# Side-chain changes in a minibinder against a TfoX C-terminal domain-containing protein

The target is a TfoX C-terminal domain-containing protein from Pseudomonadota.

Target sequence: MAALSSLMGLGQKSQAMLAEIGIVDTERFLASDPFELYRAMAEAGVPVSLNLLYAMIGAQEQCHWQQVKRERRLDILMRLEDMGIAVK

Starting binder sequence: SFLSEDTIRFMKAFKPINKAADNDDMIELMDLMEKAVETGLSEKLLEALIAKLEEVKENLGEEYAPQVEEMISILRENPSVEMPEAVIDMFDNQ

A model of the two together, with the target as the first chain:
């Protein structure tokens, strides 16, 4: 089981945020829907942001979070709206 | 539109920081800049932004300290949302 520290784009604070909702290993993280992780973090009182969501998506897809933001921001916002997830 | 000399210097100092800093630091820094654009650059938010830049300087070490120090100096001498706006726009338009 590989620790979250082995993932590109996730630093210690991001790993701690994932740990707040029980995600502490790479396999669990990669199997998870990043939009559901965002929702779960928000519901648990973790200080989430869209930039963190971009970073989680980027870590799963091996793409820098700023590239995810630049290329997919509108699609991501539309997905959050379709899911009824409030944007912070 | 026309950018001030301070804003241009801020952007130039930011570019290497953005490339070198870890993602947690850059996420937090960009979150603060976006908040400043959304709400205005209050004294509290200005101090939070400067404090985060000091943390980024400590984490990056001596190689990037001059760039971070220049960003801090500009914000202390001319606190304006123009610098956060320019940084955000730089990456939204790439």
């Amino acid at each position: 089981m590989a620790a979250l520290s082995s993932l590109m784009g996730l630093g210690q604070k991001s790993q701690a945020m994932l740990a707040e909702i029980g995600i502490v290993d790479t396999e669990r993280f990669l199997a998870s829907d990043p939009f559901e992780l965002y929702r779960a973090m928000a519901e648990a009182g973790v200080p989430v942001s869209l930039n963190l969501l971009y970073a989680m998506i980027g870590a799963q897809e091996q793409c820098h979070w700023q590239q995810v933001k630049r290329e997919r921001r509108l699609d991501i916002l539309m997905r959050l709206e379709d899911m009824g997830i409030a944007v912070k | 539109s026309f950018l001030s000399e301070d804003t241009i210097r801020f952007m130039k100092a930011f570019k290497p920081i953005n490339k070198a800093a870890d993602n947690d630091d850059m996420i937090e820094l960009m979150d603060l800049m976006e908040k400043a654009v959304e709400t205005g650059l209050s004294e509290k938010l200005l101090e939070a932004l400067i404090a985060k830049l000091e943390e980024v300087k400590e984490n990056l070490g001596e190689e990037y300290a001059p760039q971070v120090e220049e960003m801090i100096s500009i914000l202390r001498e001319n606190p304006s949302v123009e610098m956060p706006e320019a940084v955000i726009d730089m990456f939204d338009n790439q």

All structures and binding effects described here are inferred by computation, not observed in experiments.

## The second helix and the start of the fifth

The first variant carries I27M, and the predicted result is a large loss of binding. Ile27, on the binder's second helix, rests against target Asn51 and Trp65, whereas the methionine variant cannot be placed on the target with confidence. A compact, branched side chain may fit this surface better than a longer, flexible one. The starting design is retained.

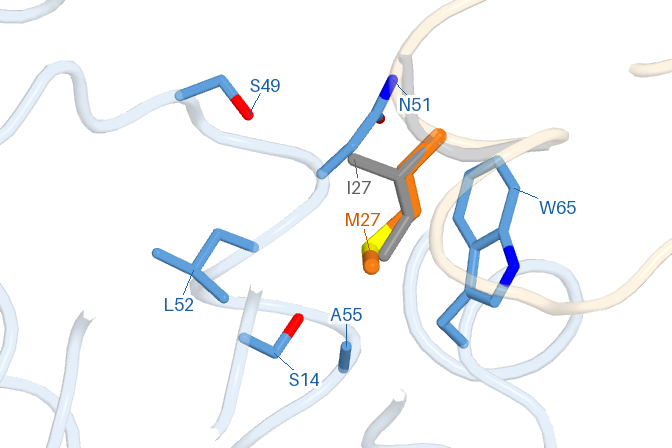
I27M near target Asn51, Ala55 and Trp65, with the old side chain in gray, the new one in orange and target residues in blue. Here and below, any dashes link polar atoms that lie close in one sampled model; the discussion ignores those that don't recur across predictions.

Relative to the starting design, M83Q/P84K is predicted to benefit binding. Both positions lie in the binder's fifth helix, and neither makes a lasting target contact before or after, so direct contacts do not explain the gain. Replacing two nonpolar residues, one of them a proline, could alter how the helix sits, but their contributions cannot be separated. This variant becomes the best design so far.

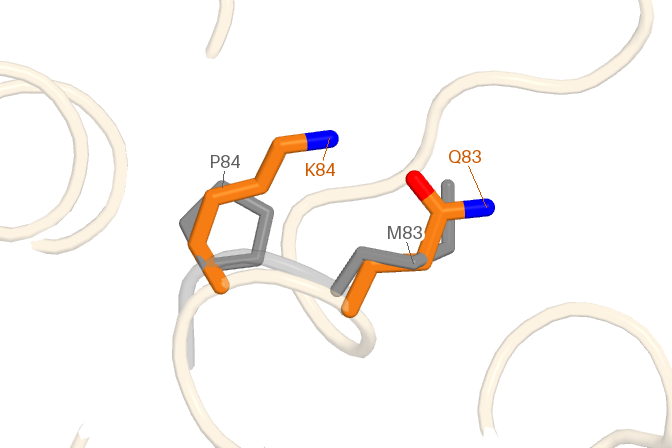
M83Q/P84K, with no target residue near enough to be drawn.

Introducing E34R into the best design so far greatly loosens its modelled grip on the target. Binder Glu34, on the second helix, forms a hydrogen bond with target Asn51 and a salt bridge with target Lys69. With arginine, no reliable complex emerges, plausibly because a positive charge now faces the lysine. The change is discarded.

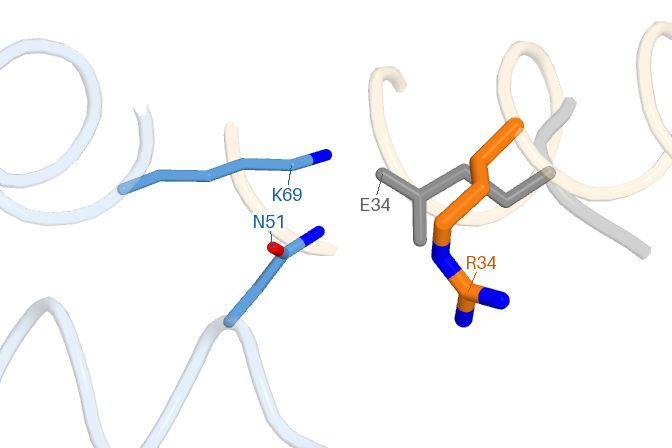
E34R beside target Asn51 and Lys69.

At the same position, E34H seems to hurt predicted binding severely. The binder again lacks a dependable placement. Histidine can form hydrogen bonds but carries no negative charge, so the two substitutions together suggest that this site needs the carboxylate's attraction to target Lys69. Glu34 stays.

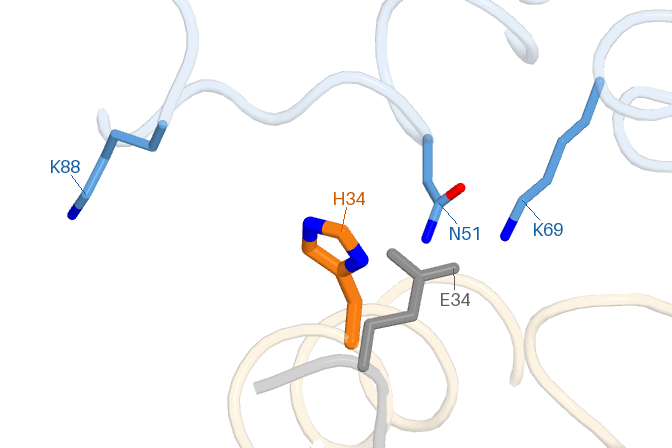
E34H with target Asn51, Lys69 and Lys88.

## The binder's C-terminal end

For the F14Y/F91V variant, the predicted strength of binding stays about the same. On the binder's first helix, Phe14 has no stable contact, while Tyr14 gains a hydrogen bond to target Gln66. On the fifth, Phe91 lies against Gln66 and bonds through its backbone to target Arg70. Val91 keeps neither contact here, and the salt bridge from binder Asp92 to target Lys69 also disappears. Gains and losses may cancel, and the pair is not adopted.

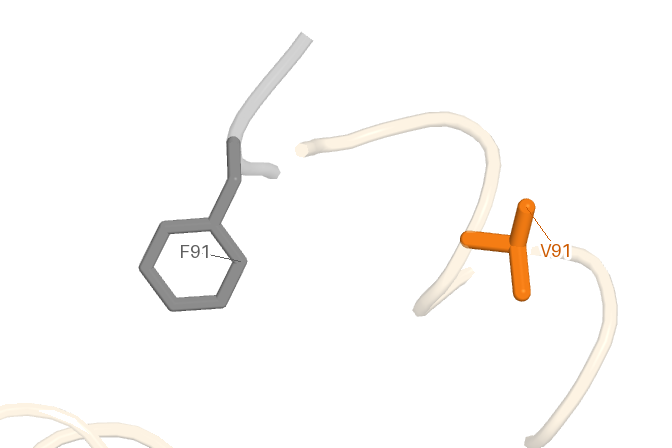
F91V, with the old binder laid onto the new pose and no target residue close enough to be drawn.

Much weaker binding is computed for E55R/D92N. Glu55, on the binder's third helix, only grazes target Lys13, and Arg55 has no steady partner. Asn92 trades the aspartate's salt bridge for glancing contact with target Lys69 and Arg70, while binder Phe91 loses its backbone bond to Arg70. Both changes remove negative charge near basic target residues, so either could be responsible. Neither is kept.

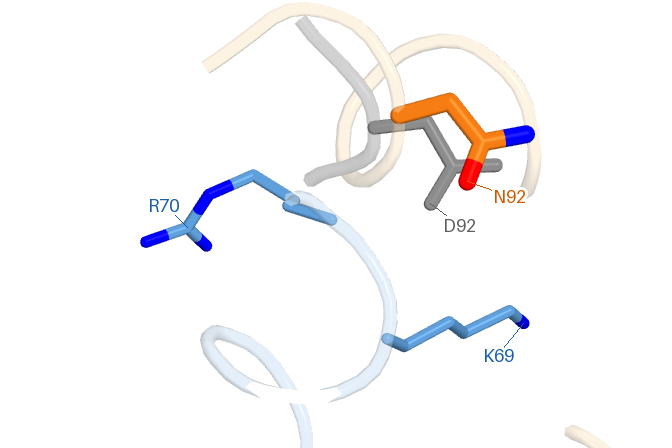
D92N beside target Lys69 and Arg70.

The prediction for F91V alone is a gain in binding. Like phenylalanine, valine sits against target Gln66 and makes the backbone bond to Arg70. These unchanged contacts do not explain the improvement, though a smaller side chain may be easier to accommodate. The result also suggests that F14Y offset this benefit in the earlier pair. F91V joins M83Q/P84K in the best design so far.

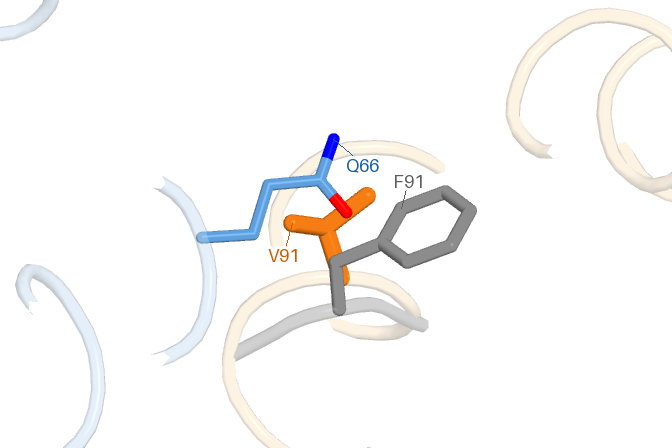
F91V beside target Gln66.

## The surfaces around target Lys13, Trp65 and Gln66

Compared with the best design so far, D24T/E28A is expected to be highly detrimental to binding. Asp24, on the binder's second helix, nestles against target Gly11 and Lys13, and hydrogen bonds to the backbone of Gln12, Lys13 and Ser14 and to the Ser14 side chain. Aspartate suits such a site, since the start of a helix exposes backbone NH groups. Binder Glu28 adds packing and a salt bridge with Lys13. Without both acids no convincing complex is found, although the loss cannot be assigned to either change. Both are dropped.

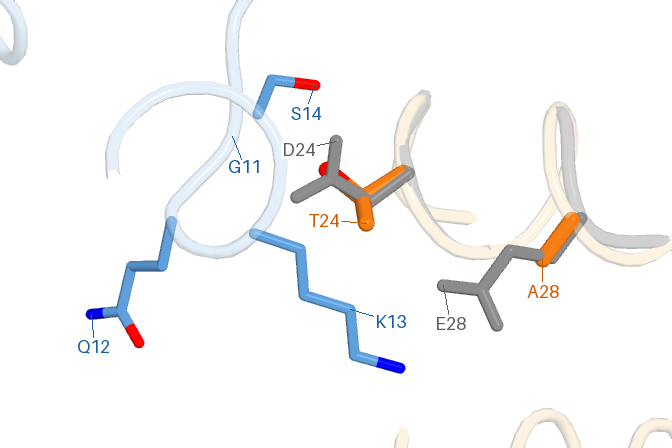
D24T/E28A laid onto the earlier design's pose, with target Gly11, Gln12, Lys13 and Ser14.

Grafting I27M onto the best design so far sharply weakens its predicted hold. This time methionine is placed at the interface, touching target Asn51 and Trp65 as isoleucine does and also reaching Ala55. The same outcome in two backgrounds suggests that side-chain shape matters more here than added reach. Ile27 is retained.

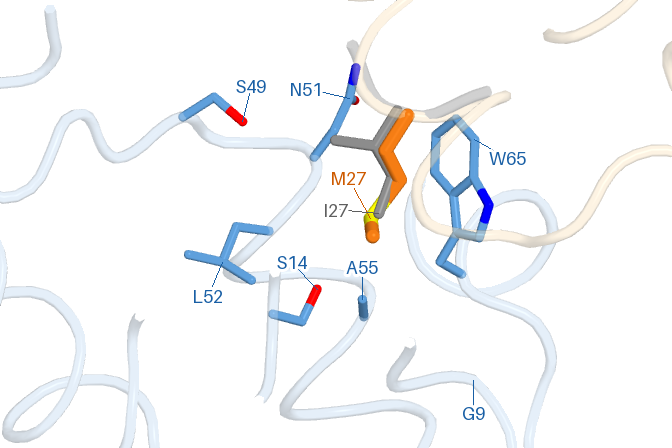
I27M among target residues including Asn51, Leu52, Ala55 and Trp65.

A86S/V91F appears to harm computed binding greatly. Binder position 86, in the fifth helix, has no persistent target contact as alanine or serine. The restored Phe91 lacks valine's contacts with target Gln66 and Arg70. This agrees with the earlier preference for valine, but phenylalanine makes both contacts in an earlier design, so Ser86 may contribute indirectly. The variant is set aside.

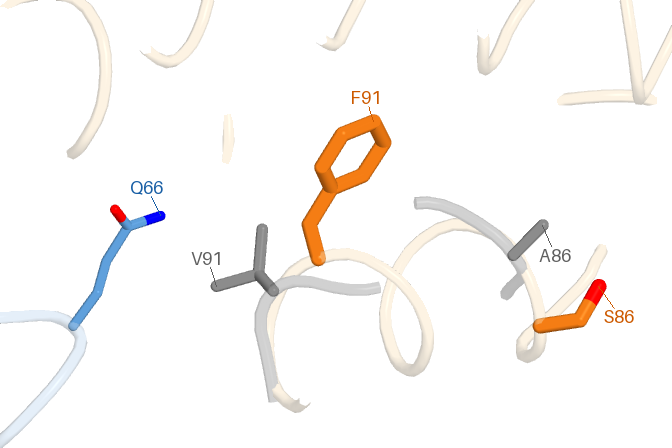
A86S/V91F with target Gln66.

For the I27L/M30S variant, predicted binding strength falls steeply. On the binder's second helix, Leu27 keeps contact with target Asn51 and Trp65 and adds Ala55, while Ser30 exchanges methionine's packing against Trp65 for a hydrogen bond to Asn51. Other contacts rearrange. Binder Asn18 and Glu34 lose their hydrogen bonds to target Gln66 and Asn51, respectively, and binder Asn23 switches from packing to hydrogen bonding with Trp65. Binder Val91 and Asp92 gain packing against target Trp65 and Lys69, respectively. Losing methionine's nonpolar cover of the tryptophan is a plausible cost, but leucine's shape could matter too. Neither change is carried forward.

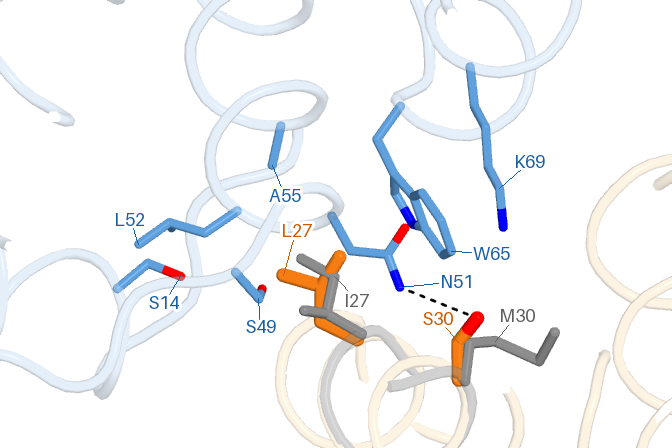
I27L/M30S near target Asn51, Ala55, Trp65 and Lys69.

Essentially unaltered binding is computed for N23T. Binder Asn23, on the second helix, touches target Gly9 and Trp65 and hydrogen bonds to the Gly9 backbone. Threonine keeps only the packing against Gly9, which suggests that the other interactions add little. With no gain, Asn23 stays.

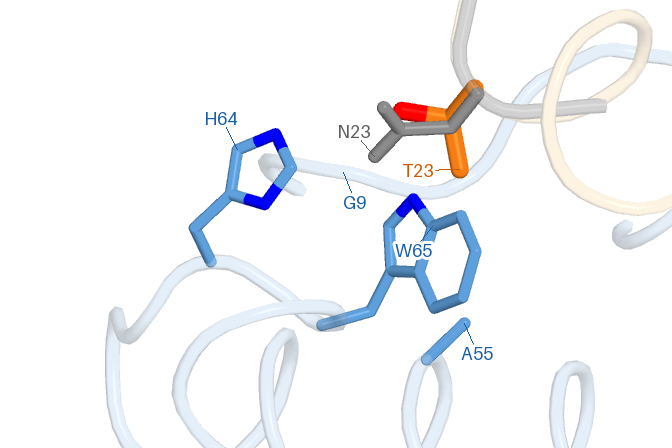
N23T with target Gly9, Ala55, His64 and Trp65.

## Polar contacts of the second and fifth helices

The prediction for D92T is a large loss of binding. Threonine cannot form the salt bridge to target Lys69 and finds no other steady contact, and binder Val91 also loses its hold on target Gln66 and Arg70. Asp92 therefore seems to secure this end of the fifth helix, consistent with the earlier variant containing D92N. The aspartate is kept.

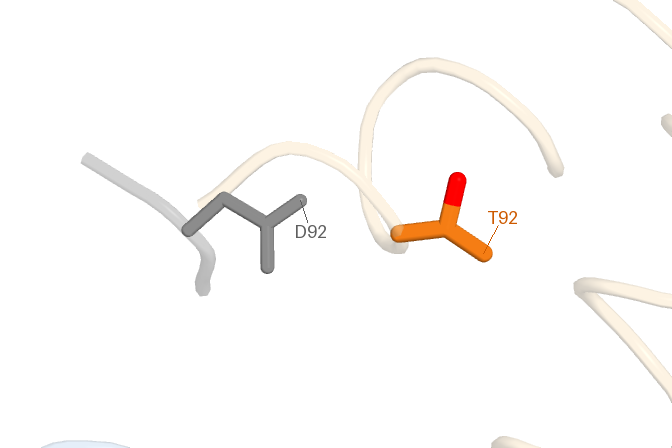
D92T, with the old binder laid onto the new pose and no target residue within drawing range.

Relative to the best design so far, E28Q/D31E is predicted to be strongly detrimental to binding. Binder Gln28 still lies against target Lys13 but forms no salt bridge. A turn further along the second helix, Asp31 hydrogen bonds to target Ser49 and Asn51, whereas the longer Glu31 touches both but bonds only to Ser49. Binder Lys52 is no longer close to the like-charged Lys13, yet this relief apparently fails to compensate. Neither change is tested alone, and both are rejected.

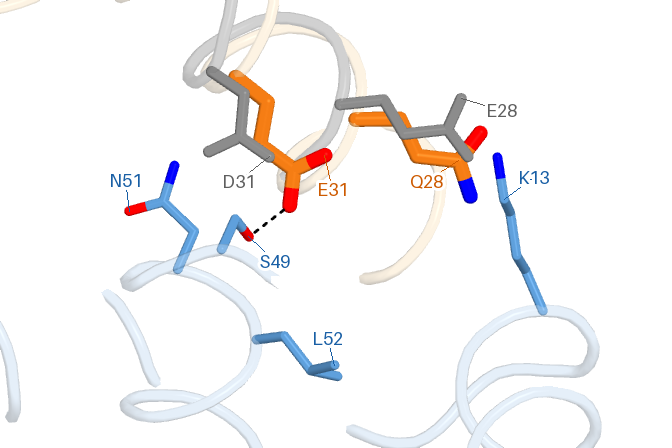
E28Q/D31E with target Lys13, Ser49, Asn51 and Leu52.

Placing D24T alone in the best design so far greatly loosens its modelled grip. The aspartate's network with target Gln12, Lys13 and Ser14 gives way to a hydrogen bond to the Gly11 backbone, and binder Asn23 loses its bond to target Gly9. A neutral hydroxyl seems a poor substitute for a carboxylate at this helix end, even with binder Glu28 present. Asp24 remains.

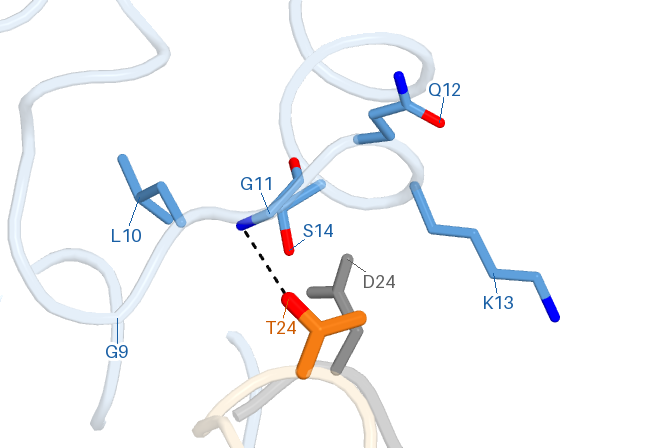
D24T beside the target segment from Gly9 to Ser14.

I88Q/N93D seems to damage predicted binding heavily. In the binder's fifth helix, Ile88 only brushes target Lys69 and Asn93 only brushes target Arg70, and neither replacement holds a steady contact. Binder Val91 and Asp92 also lose their interactions with target Gln66, Arg70 and Lys69. One or both original residues may help position the helix, and an extra acid near an arginine does not guarantee a salt bridge. The changes are not adopted.

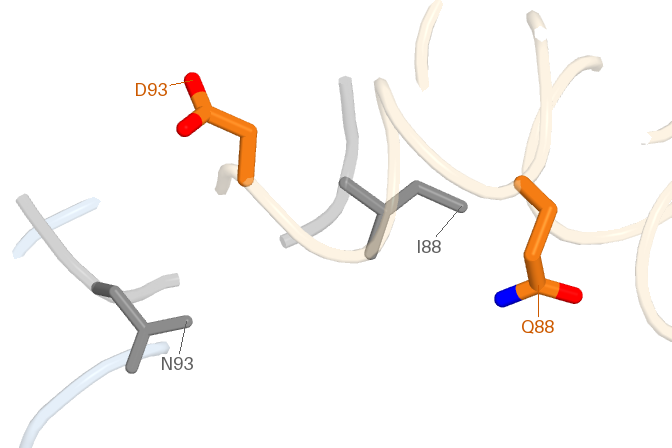
I88Q/N93D, with the old binder laid onto the new pose and no target residue near enough to appear.

## What the target asks of a binder

The best design overall carries M83Q/P84K/F91V. It is predicted to bind far better than the starting design, and its interface is modelled with confidence.

Final binder sequence: SFLSEDTIRFMKAFKPINKAADNDDMIELMDLMEKAVETGLSEKLLEALIAKLEEVKENLGEEYAPQVEEMISILRENPSVEQKEAVIDMVDNQ

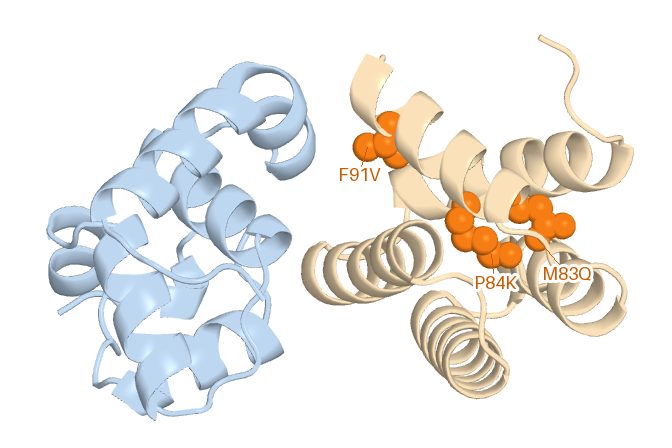
The final complex, with the target in pale blue, the binder in pale orange and the side chains of M83Q/P84K/F91V as orange spheres.

The predictions favor a second helix that combines acidic and nonpolar side chains. Binder Asp24 caps the target helix at Gln12 to Ser14, Glu34 engages target Asn51 and Lys69, and Ile27 fits against target Asn51 and Trp65. Single changes support all three. Evidence for binder Glu28 at target Lys13, Met30 at Trp65 and Asp31 at Ser49 and Asn51 comes only from paired changes. The same holds for Glu55 on the third helix, which forms a salt bridge with Lys13 in the final model. Binder position 23 tolerates threonine.

On the fifth helix, the predictions favor valine over phenylalanine at position 91, against target Gln66, and aspartate at position 92, facing target Lys69. They also favor binder Gln83 and Lys84 together, although neither steadily touches the target. They argue against neutralizing or reversing the interface acids, putting methionine at position 27, and assuming that residues with little target contact can be changed freely.